# Reading a nanobody interface on bacterial S23 ribosomal protein

The target, a bacterial S23 ribosomal protein: MHKFKELKVWQKAMELVKETYIITSQLPKSEQFGLISQINRCAVSIPSNIAQGAGRNSPKEFLHFLSISNGSAYELETQLLLTEELGFTKQENLQKHFELINEVCSMNYALQNHLKHK

The starting nanobody: EVQLVESGGGLVQPGGSLTLSCAASGFTISSNFMAWYRQAPGKKRELVAGIFSDGDTFYMDSVKGRFTISRDNAKNSVYLQMNSLRAEDTAVYYCATTLVSGGVARDVWGQGTLVTVSS

The predicted pose of the binder on its target:
């Protein structure tokens, strides 16, 4: 049984989820079933896919789930940028989120590079 | 121009120590995850250690307790202190990151520095 909770990238992705929920709690209530729901679901999928990939007994499957996790990270970045464009948030309030997204993606790529065979 | 330059490699006896340096230019490391990889002769490239912008670190099991990754944001540099070196640590060591901006991923690799552990 793999210990995905010991993965630093998973721990950072969990931090990103926490920070995302803080921001979405400040969005207008009219977005409860719009952007709030979409953003929170997307954020949760980032560490969820890392954990699922780590639970597989195959480097190829782990690579696949890391790629899905990166896709969710890009989706989250897009949705957070949209909240700024719509005037729901300010850029300075999202800087920490963008930094965490970038670092989680970077570590996901580092694990993918580690798992590849050349 | 985005660039990573490693230095500090060389020939060392088993049980010895070396410090590798990685100088970054064209971007700042202060908000970026940075990593060291190595590639031994005839082997695949492998992740050795990494450091997040907040100072959290990661190590491959075979180097835990012997290697220490660190960062100096003021010098825009990353270091790998290697202690208790073994023959199996012989490899070309690479400093690397993936810069991610607006959904575009850009791998940045140094040229590598050779570490040879031999009596």
């Amino acid at each position: 049984m793999h210990k995905f909770k010991e993965l630093k990238v998973w721990q950072k992705a969990m931090e990103l989820v926490k920070e995302t929920y803080i921001i979405t709690s400040q969005l207008p209530k009219s977005e409860q079933f719009g952007l709030i729901s979409q953003i929170n679901r997307c954020a949760v999928s980032i560490p969820s896919n890392i954990a699922q990939g780590a639970g597989r007994n195959s480097p190829k499957e782990f690579l696949h789930f890391l790629s899905i996790s990166n896709g969710s990270a890009y989706e989250l970045e897009t949705q957070l940028l949209l909240t700024e464009e719509l005037g729901f948030t300010k850029q300075e309030n999202l800087q920490k989120h963008f930094e965490l997204i970038n670092e989680v993606c970077s570590m996901n790529y580092a694990l993918q590079n580690h798992l590849k065979h050349k | 121009e985005v660039q990573l330059v490693e230095s500090g490699g060389g020939l060392v006896q088993p049980g010895g120590s070396l410090t590798l340096s990685c100088a970054a230019s064209g971007f700042t490391i202060s908000s970026n995850f940075m990593a060291w990889y190595r590639q031994a002769p005839g082997k695949k490239r492998e992740l050795v250690a990494g450091i997040f912008s907040d100072g959290d670190t990661f190590y491959m099991d075979s180097v835990k307790g012997r290697f220490t990754i660190s960062r100096d944001n003021a010098k825009n540099s990353v270091y790998l202190q290697m202690n208790s070196l073994r023959a199996e640590d012989t490899a070309v060591y690479y400093c690397a990151t993936t810069l991610v901006s607006g959904g575009v991923a850009r791998d940045v690799w140094g040229q590598g520095t050779l570490v040879t552990v031999s009596s």

The site is mostly helical. Target Lys8 and Lys12 face the binder's CDR2 loop, while a stretch from target Glu99 to Lys118 meets all three CDRs and part of the framework. Numbering is sequential along each chain and follows no antibody scheme.

Nothing here is measured: both structures and outcomes are computed predictions. Each candidate applies script-chosen changes to the incumbent, the best design so far.

## CDR2 and neighbouring CDR1

Binder Phe52 rests against target Lys8, Lys12, Glu103 and Met107. Does Phe52Gly raise, lower or preserve binding?

Prediction: It lowers binding sharply, and no reliable pose emerges. Removing the side chain probably leaves a gap and loosens the loop.

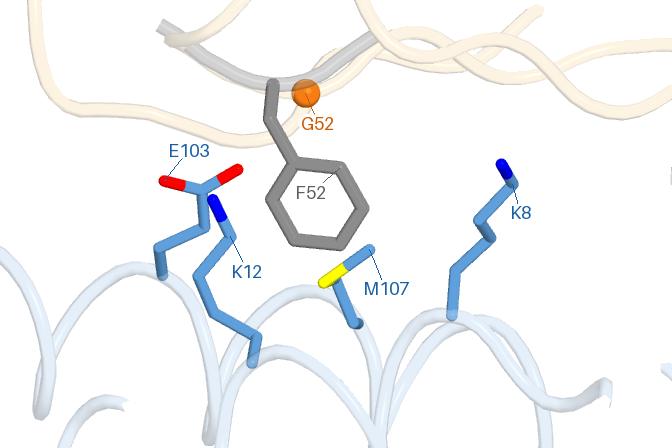
Phe52Gly, with the old side chain in gray, the new residue in orange and target Lys8, Lys12, Glu103 and Met107 in blue. Dashes in these pictures mark polar contacts in a single prediction; the text goes by what most predictions agree on, which may be fewer bonds.

Near Phe52, binder Asp54 forms a salt bridge with target Lys12, and binder Phe58 touches target Met107. How does Phe52Arg/Asp54Gly/Phe58Ile affect the thermodynamic favourability of binding?

Prediction: It goes far down, leaving the pose uncertain. Adding a positive charge and removing a negative one beside two lysines may hurt, though no change is isolated.

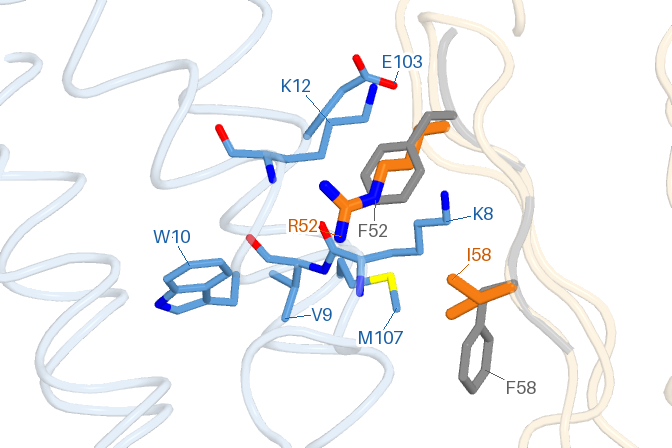
Phe52Arg and Phe58Ile on the incumbent's pose, near target Lys8, Lys12 and Met107.

Binder Asn32 only grazes target Glu103. Does Asn32Tyr gain or lose affinity?

Prediction: It loses affinity. The tyrosine reaches target Asn102, but binder Phe33 loses its backbone hydrogen bond to target Glu103, and binder Lys44 lets go of target Lys118. Accommodating the ring may shift the nanobody.

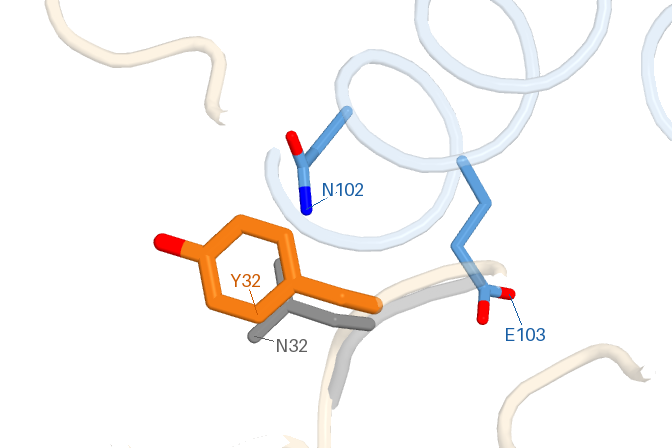
Asn32Tyr beside target Asn102 and Glu103.

What does Phe58Leu alone, replacing the ring against target Met107, do to binding?

Prediction: It lowers binding greatly, with no dependable pose. Leucine is also hydrophobic, so the ring's size or flat shape may matter.

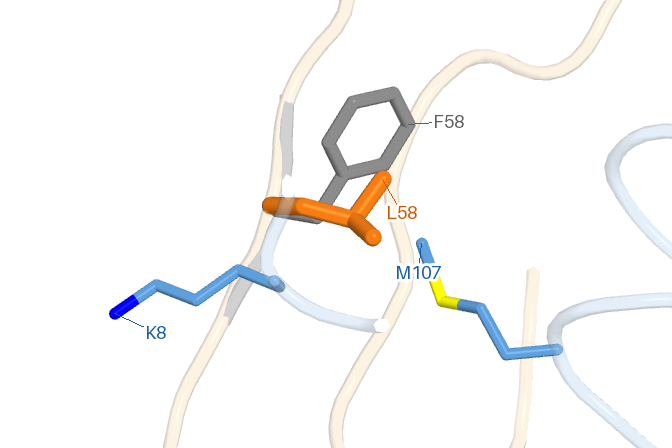
Phe58Leu on the incumbent's pose, near target Lys8 and Met107.

## The loops along the Glu103 helix

Binder Asp54 pairs with target Lys12, and binder Asp107 brushes target Asn113. Binder Val100 sits against target Tyr74, Cys105 and Tyr109, with a backbone hydrogen bond to Asn102. How favourable is binding after Asp54Phe/Val100Asn/Asp107Thr?

Prediction: Favourability drops steeply, and the nanobody cannot be placed with confidence. Losing the salt bridge or putting an amide in a hydrophobic patch could each contribute.

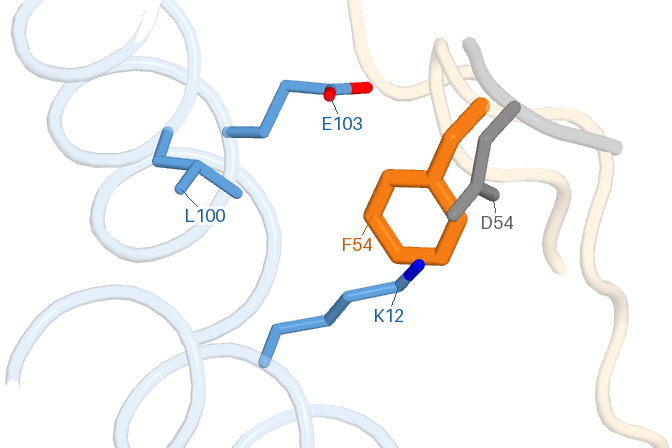
Asp54Phe on the incumbent's pose, near target Lys12, Leu100 and Glu103.

Binder Ser31 touches target Glu99, and binder Phe33 covers target Glu103, Ser106 and Met107. Binder Thr98 meets target Tyr109 and makes a backbone hydrogen bond to Ser106. Does Ser31Asp/Phe33Asn/Thr98Ala gain or lose affinity?

Prediction: It loses a great deal, and no convincing pose remains. Reduced packing and a new acid near target glutamates are both plausible causes.

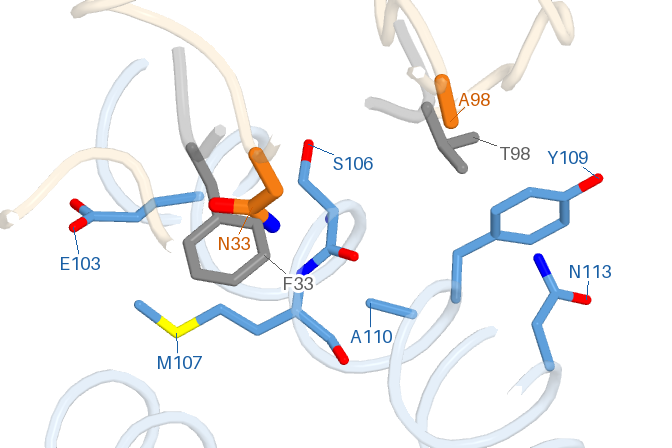
Phe33Asn and Thr98Ala near target Glu103, Ser106, Met107 and Tyr109.

Binder Ser53 hydrogen-bonds to target Glu103 through both backbone and side chain. Does Ser53His raise, lower or preserve binding?

Prediction: It lowers binding. Histidine keeps both bonds and adds packing, but binder Phe33 loses its backbone bond to that glutamate. The larger side chain may crowd their shared partner.

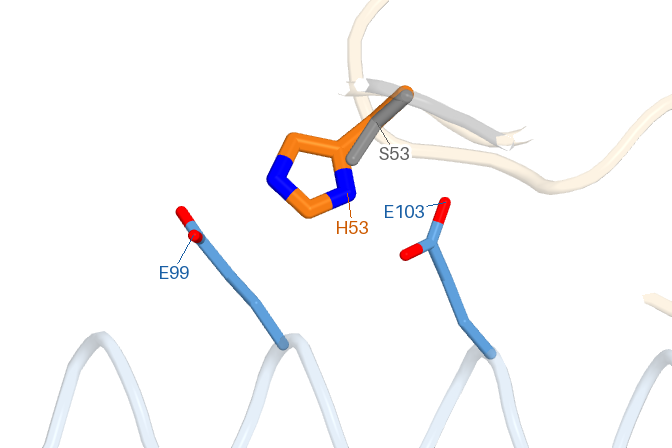
Ser53His beside target Glu99 and Glu103.

Binder Ala105 leans on target Tyr109. How does Ala105Ser affect the favourability of binding?

Prediction: It is essentially unaffected, and the incumbent stays. Serine keeps the contact, probably because it is similarly small. A hydrogen bond from binder Lys44 to the backbone of target Lys118 disappears at little apparent cost.

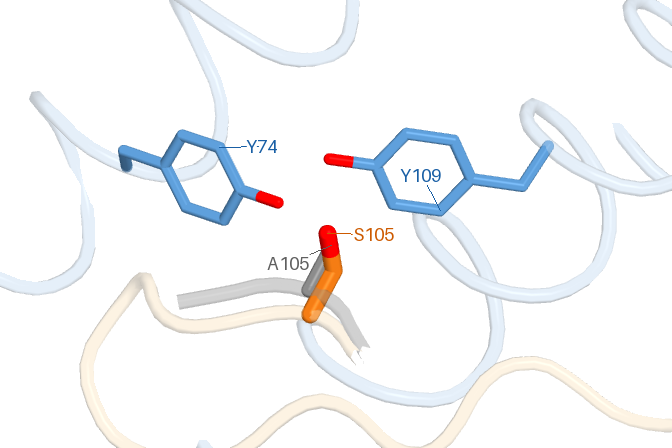
Ala105Ser beside target Tyr74 and Tyr109.

## Around target Lys12 and Glu103

Phe52His puts a different ring against target Lys8, Lys12, Glu103 and Met107. Does this candidate gain or lose affinity?

Prediction: It loses affinity heavily and has no trustworthy pose. A polar ring may be a poor match for methionine and the hydrocarbon stems of the lysines.

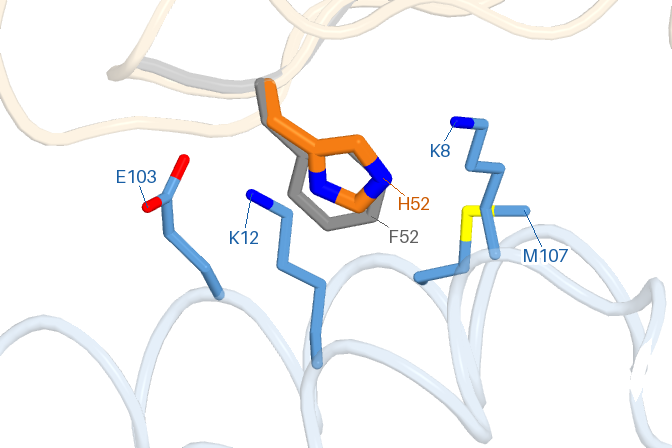
Phe52His on the incumbent's pose, among target Lys8, Lys12, Glu103 and Met107.

Binder Ser31 contacts target Glu99, while binder Thr57 and Asp107 skim target Lys8 and Asn113, respectively. Does Ser31Pro/Thr57Asn/Asp107Ser raise, lower or preserve binding?

Prediction: It raises binding, and all three changes enter the incumbent. Binder Pro31 and Asn57 only graze target Glu103 and Lys8, respectively, and binder Ser107 has no steady partner. These contacts do not explain the gain. Proline might stiffen CDR1, but its contribution is not isolated.

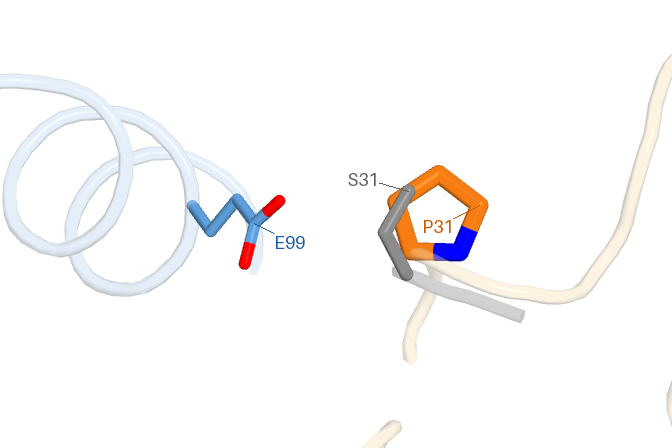
Ser31Pro beside target Glu99.

In this new incumbent, binder Asn32 still brushes target Glu103. How does Asn32Leu affect the favourability of binding?

Prediction: It goes down. Leucine hardly reaches target Asn102 and Glu103. Binder Thr98 gains packing on target Ser106, but binder Val100 leaves target Cys105 and Tyr109, and binder Phe33 again loses its backbone bond. As with tyrosine, a bulkier, less polar residue here seems to disturb other contacts.

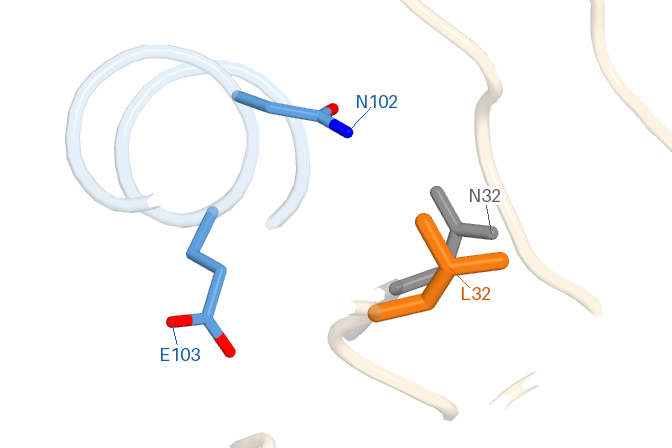
Asn32Leu beside target Asn102 and Glu103.

Binder Phe52 still meets target Lys8, Lys12, Glu103 and Met107. Does Phe52Thr gain or lose affinity?

Prediction: It gains affinity and becomes the incumbent. Threonine keeps contact with target Lys12 and Met107, and binder Val100 adds target Ser106. Meanwhile, binder Asp56 gives up its packing and salt bridge with target Lys12, and binder Phe58 leaves target Met107.

Threonine's compact, branched side chain may supply packing that glycine lacks while fitting more easily than a ring. The other replacements were made in the starting design, however, so the comparison is imperfect.

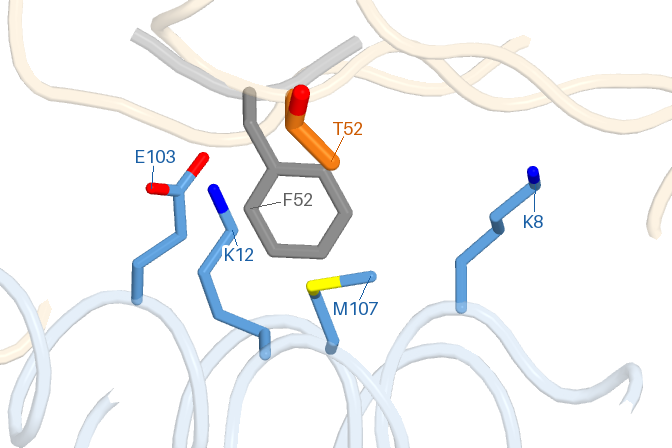
Phe52Thr among target Lys8, Lys12, Glu103 and Met107.

## The surfaces at target Met107 and Tyr109

Binder Phe33 now covers target Glu103, Ser106, Met107 and Ala110, and binder Thr52 touches target Lys12 and Met107. Binder Val100 contacts target Tyr74, Asn102, Cys105, Ser106 and Tyr109. What does Phe33Leu/Thr52Phe/Val100Ile do to binding?

Prediction: It lowers binding sharply. Phe52 recovers its old contacts, but Leu33 keeps only target Met107, and Ile100 only target Cys105 and Tyr109. Both lose their backbone hydrogen bonds, suggesting that hydrophobicity needs a matching shape.

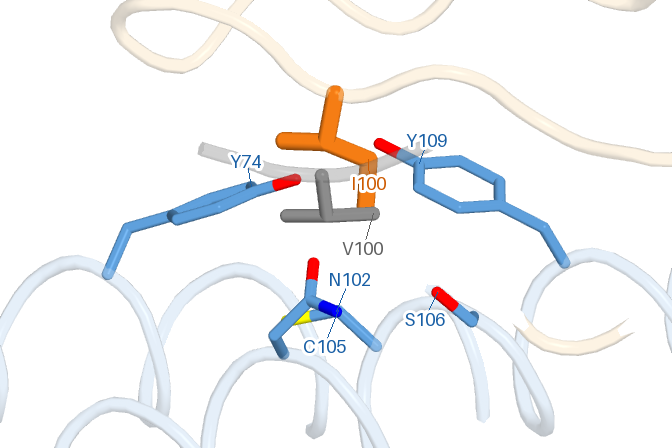
Val100Ile among target Tyr74, Asn102, Cys105, Ser106 and Tyr109.

Phe33Leu/Thr52Phe/Val104Thr repeats the two changes around target Met107 and alters binder Val104, which has no lasting target contact. How does the favourability of binding respond?

Prediction: It goes far down. Thr104 also lacks a partner, while Leu33 touches target Ser106 and Met107 but loses the bond to Glu103. Binder Val100, though unchanged, loses its bond to target Asn102. Leu33 is a suspect in both candidates, but its effect cannot be separated from that of restoring Phe52.

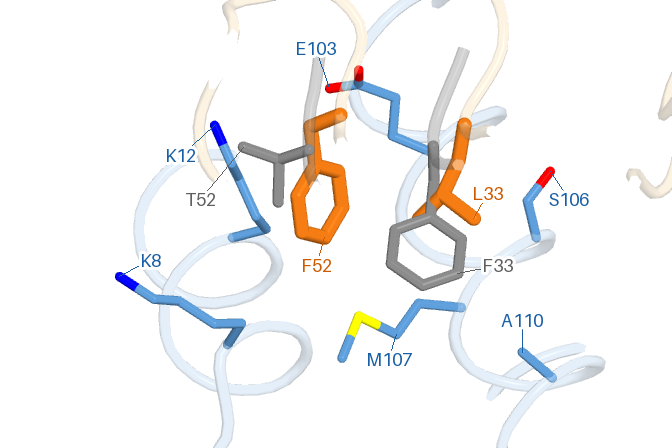
Phe33Leu and Thr52Phe near target Lys12, Glu103, Ser106 and Met107.

Binder Ser53 bonds to target Glu103, binder Asp56 pairs with target Lys8, and binder Thr98 engages target Ser106 and Tyr109. Does Ser53Tyr/Asp56Tyr/Thr98Met gain or lose affinity?

Prediction: It loses a great deal, with no reliable placement. Three larger side chains may crowd the interface, and one replaces a salt-bridging acid.

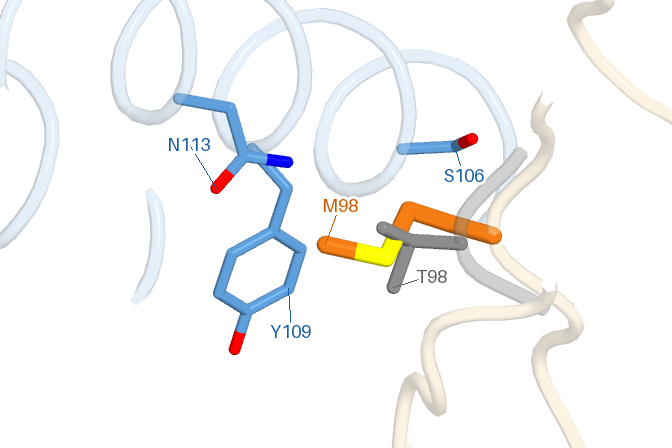
Thr98Met on the incumbent's pose, near target Ser106, Tyr109 and Asn113.

Binder Pro31 skims target Glu103, binder Phe33 lies across the same helix, and binder Phe58 now rests on target Lys8. Does Pro31His/Phe33Val/Phe58Gln raise, lower or preserve binding?

Prediction: It lowers binding greatly, leaving the pose unresolved. Removing two aromatic surfaces at once is a likely cause, although the proline's loss could contribute.

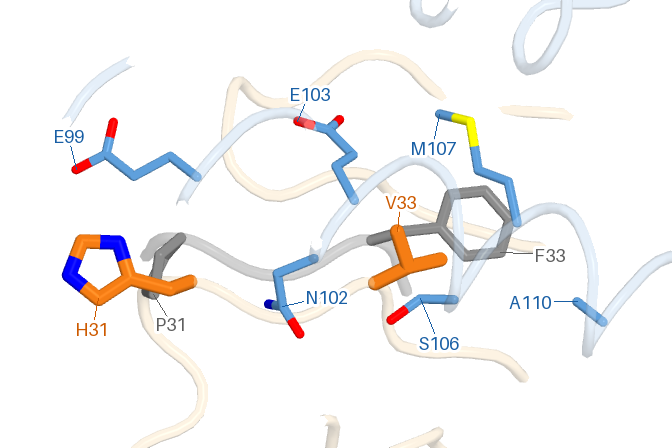
Phe33Val and Pro31His near target Glu99, Glu103, Ser106 and Met107.

Binder Val100 occupies the patch formed by target Tyr74, Asn102, Cys105, Ser106 and Tyr109. How does Val100Glu affect the favourability of binding?

Prediction: It falls steeply. Glutamate still touches target Tyr74 and Asn102, but loses the other contacts and the backbone hydrogen bond. It also lands near target Glu77, so repulsion probably compounds the cost of placing a charge on a largely nonpolar surface.

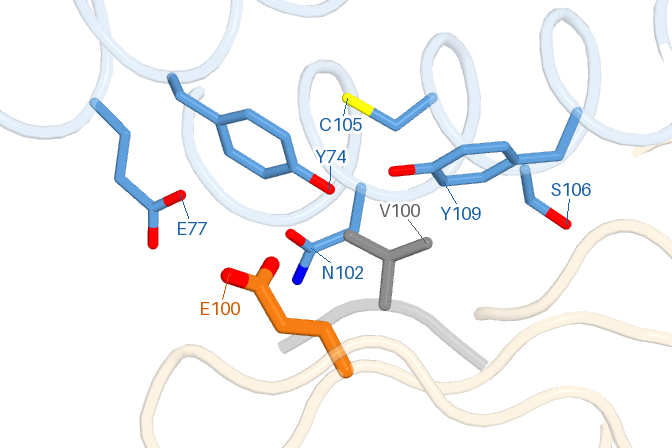
Val100Glu near target Tyr74, Glu77, Asn102, Cys105 and Tyr109.

## What this target wants

The best design carries Ser31Pro/Phe52Thr/Thr57Asn/Asp107Ser. It is predicted to bind far better than the starting nanobody, with a confidently modelled interface.

Its sequence: EVQLVESGGGLVQPGGSLTLSCAASGFTISPNFMAWYRQAPGKKRELVAGITSDGDNFYMDSVKGRFTISRDNAKNSVYLQMNSLRAEDTAVYYCATTLVSGGVARSVWGQGTLVTVSS

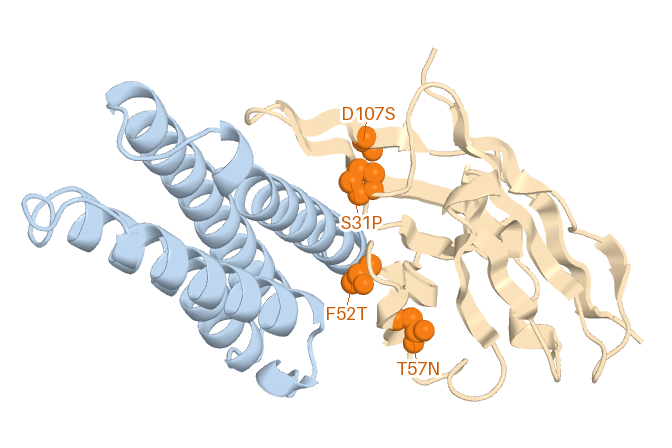
The final complex, with the target in pale blue, the binder in pale orange and the changed side chains as orange spheres.

The predictions favour a binder that holds target Glu103 through the backbone of Phe33 and a small hydrogen-bonding residue, serine, at position 53. Bulkier residues at binder positions 32 or 53 repeatedly cost the Phe33 bond and weaken predicted binding.

For packing, they favour phenylalanine at binder position 58, compact threonine at 52 and valine at 100, against target Tyr74, Cys105 and Tyr109. They also support keeping the binder's Phe33 ring over target Met107, its Thr98 by target Ser106, and its Asp54 and Asp56 opposite the target lysines, although that evidence comes only from combined changes. At the edge, binder position 105 accepts alanine or serine, and Pro31, Asn57 and Ser107 are favoured as a set.

The binder residues that the predictions most clearly discourage are glycine or histidine at 52, leucine at 58, and glutamate at 100, next to target Glu77.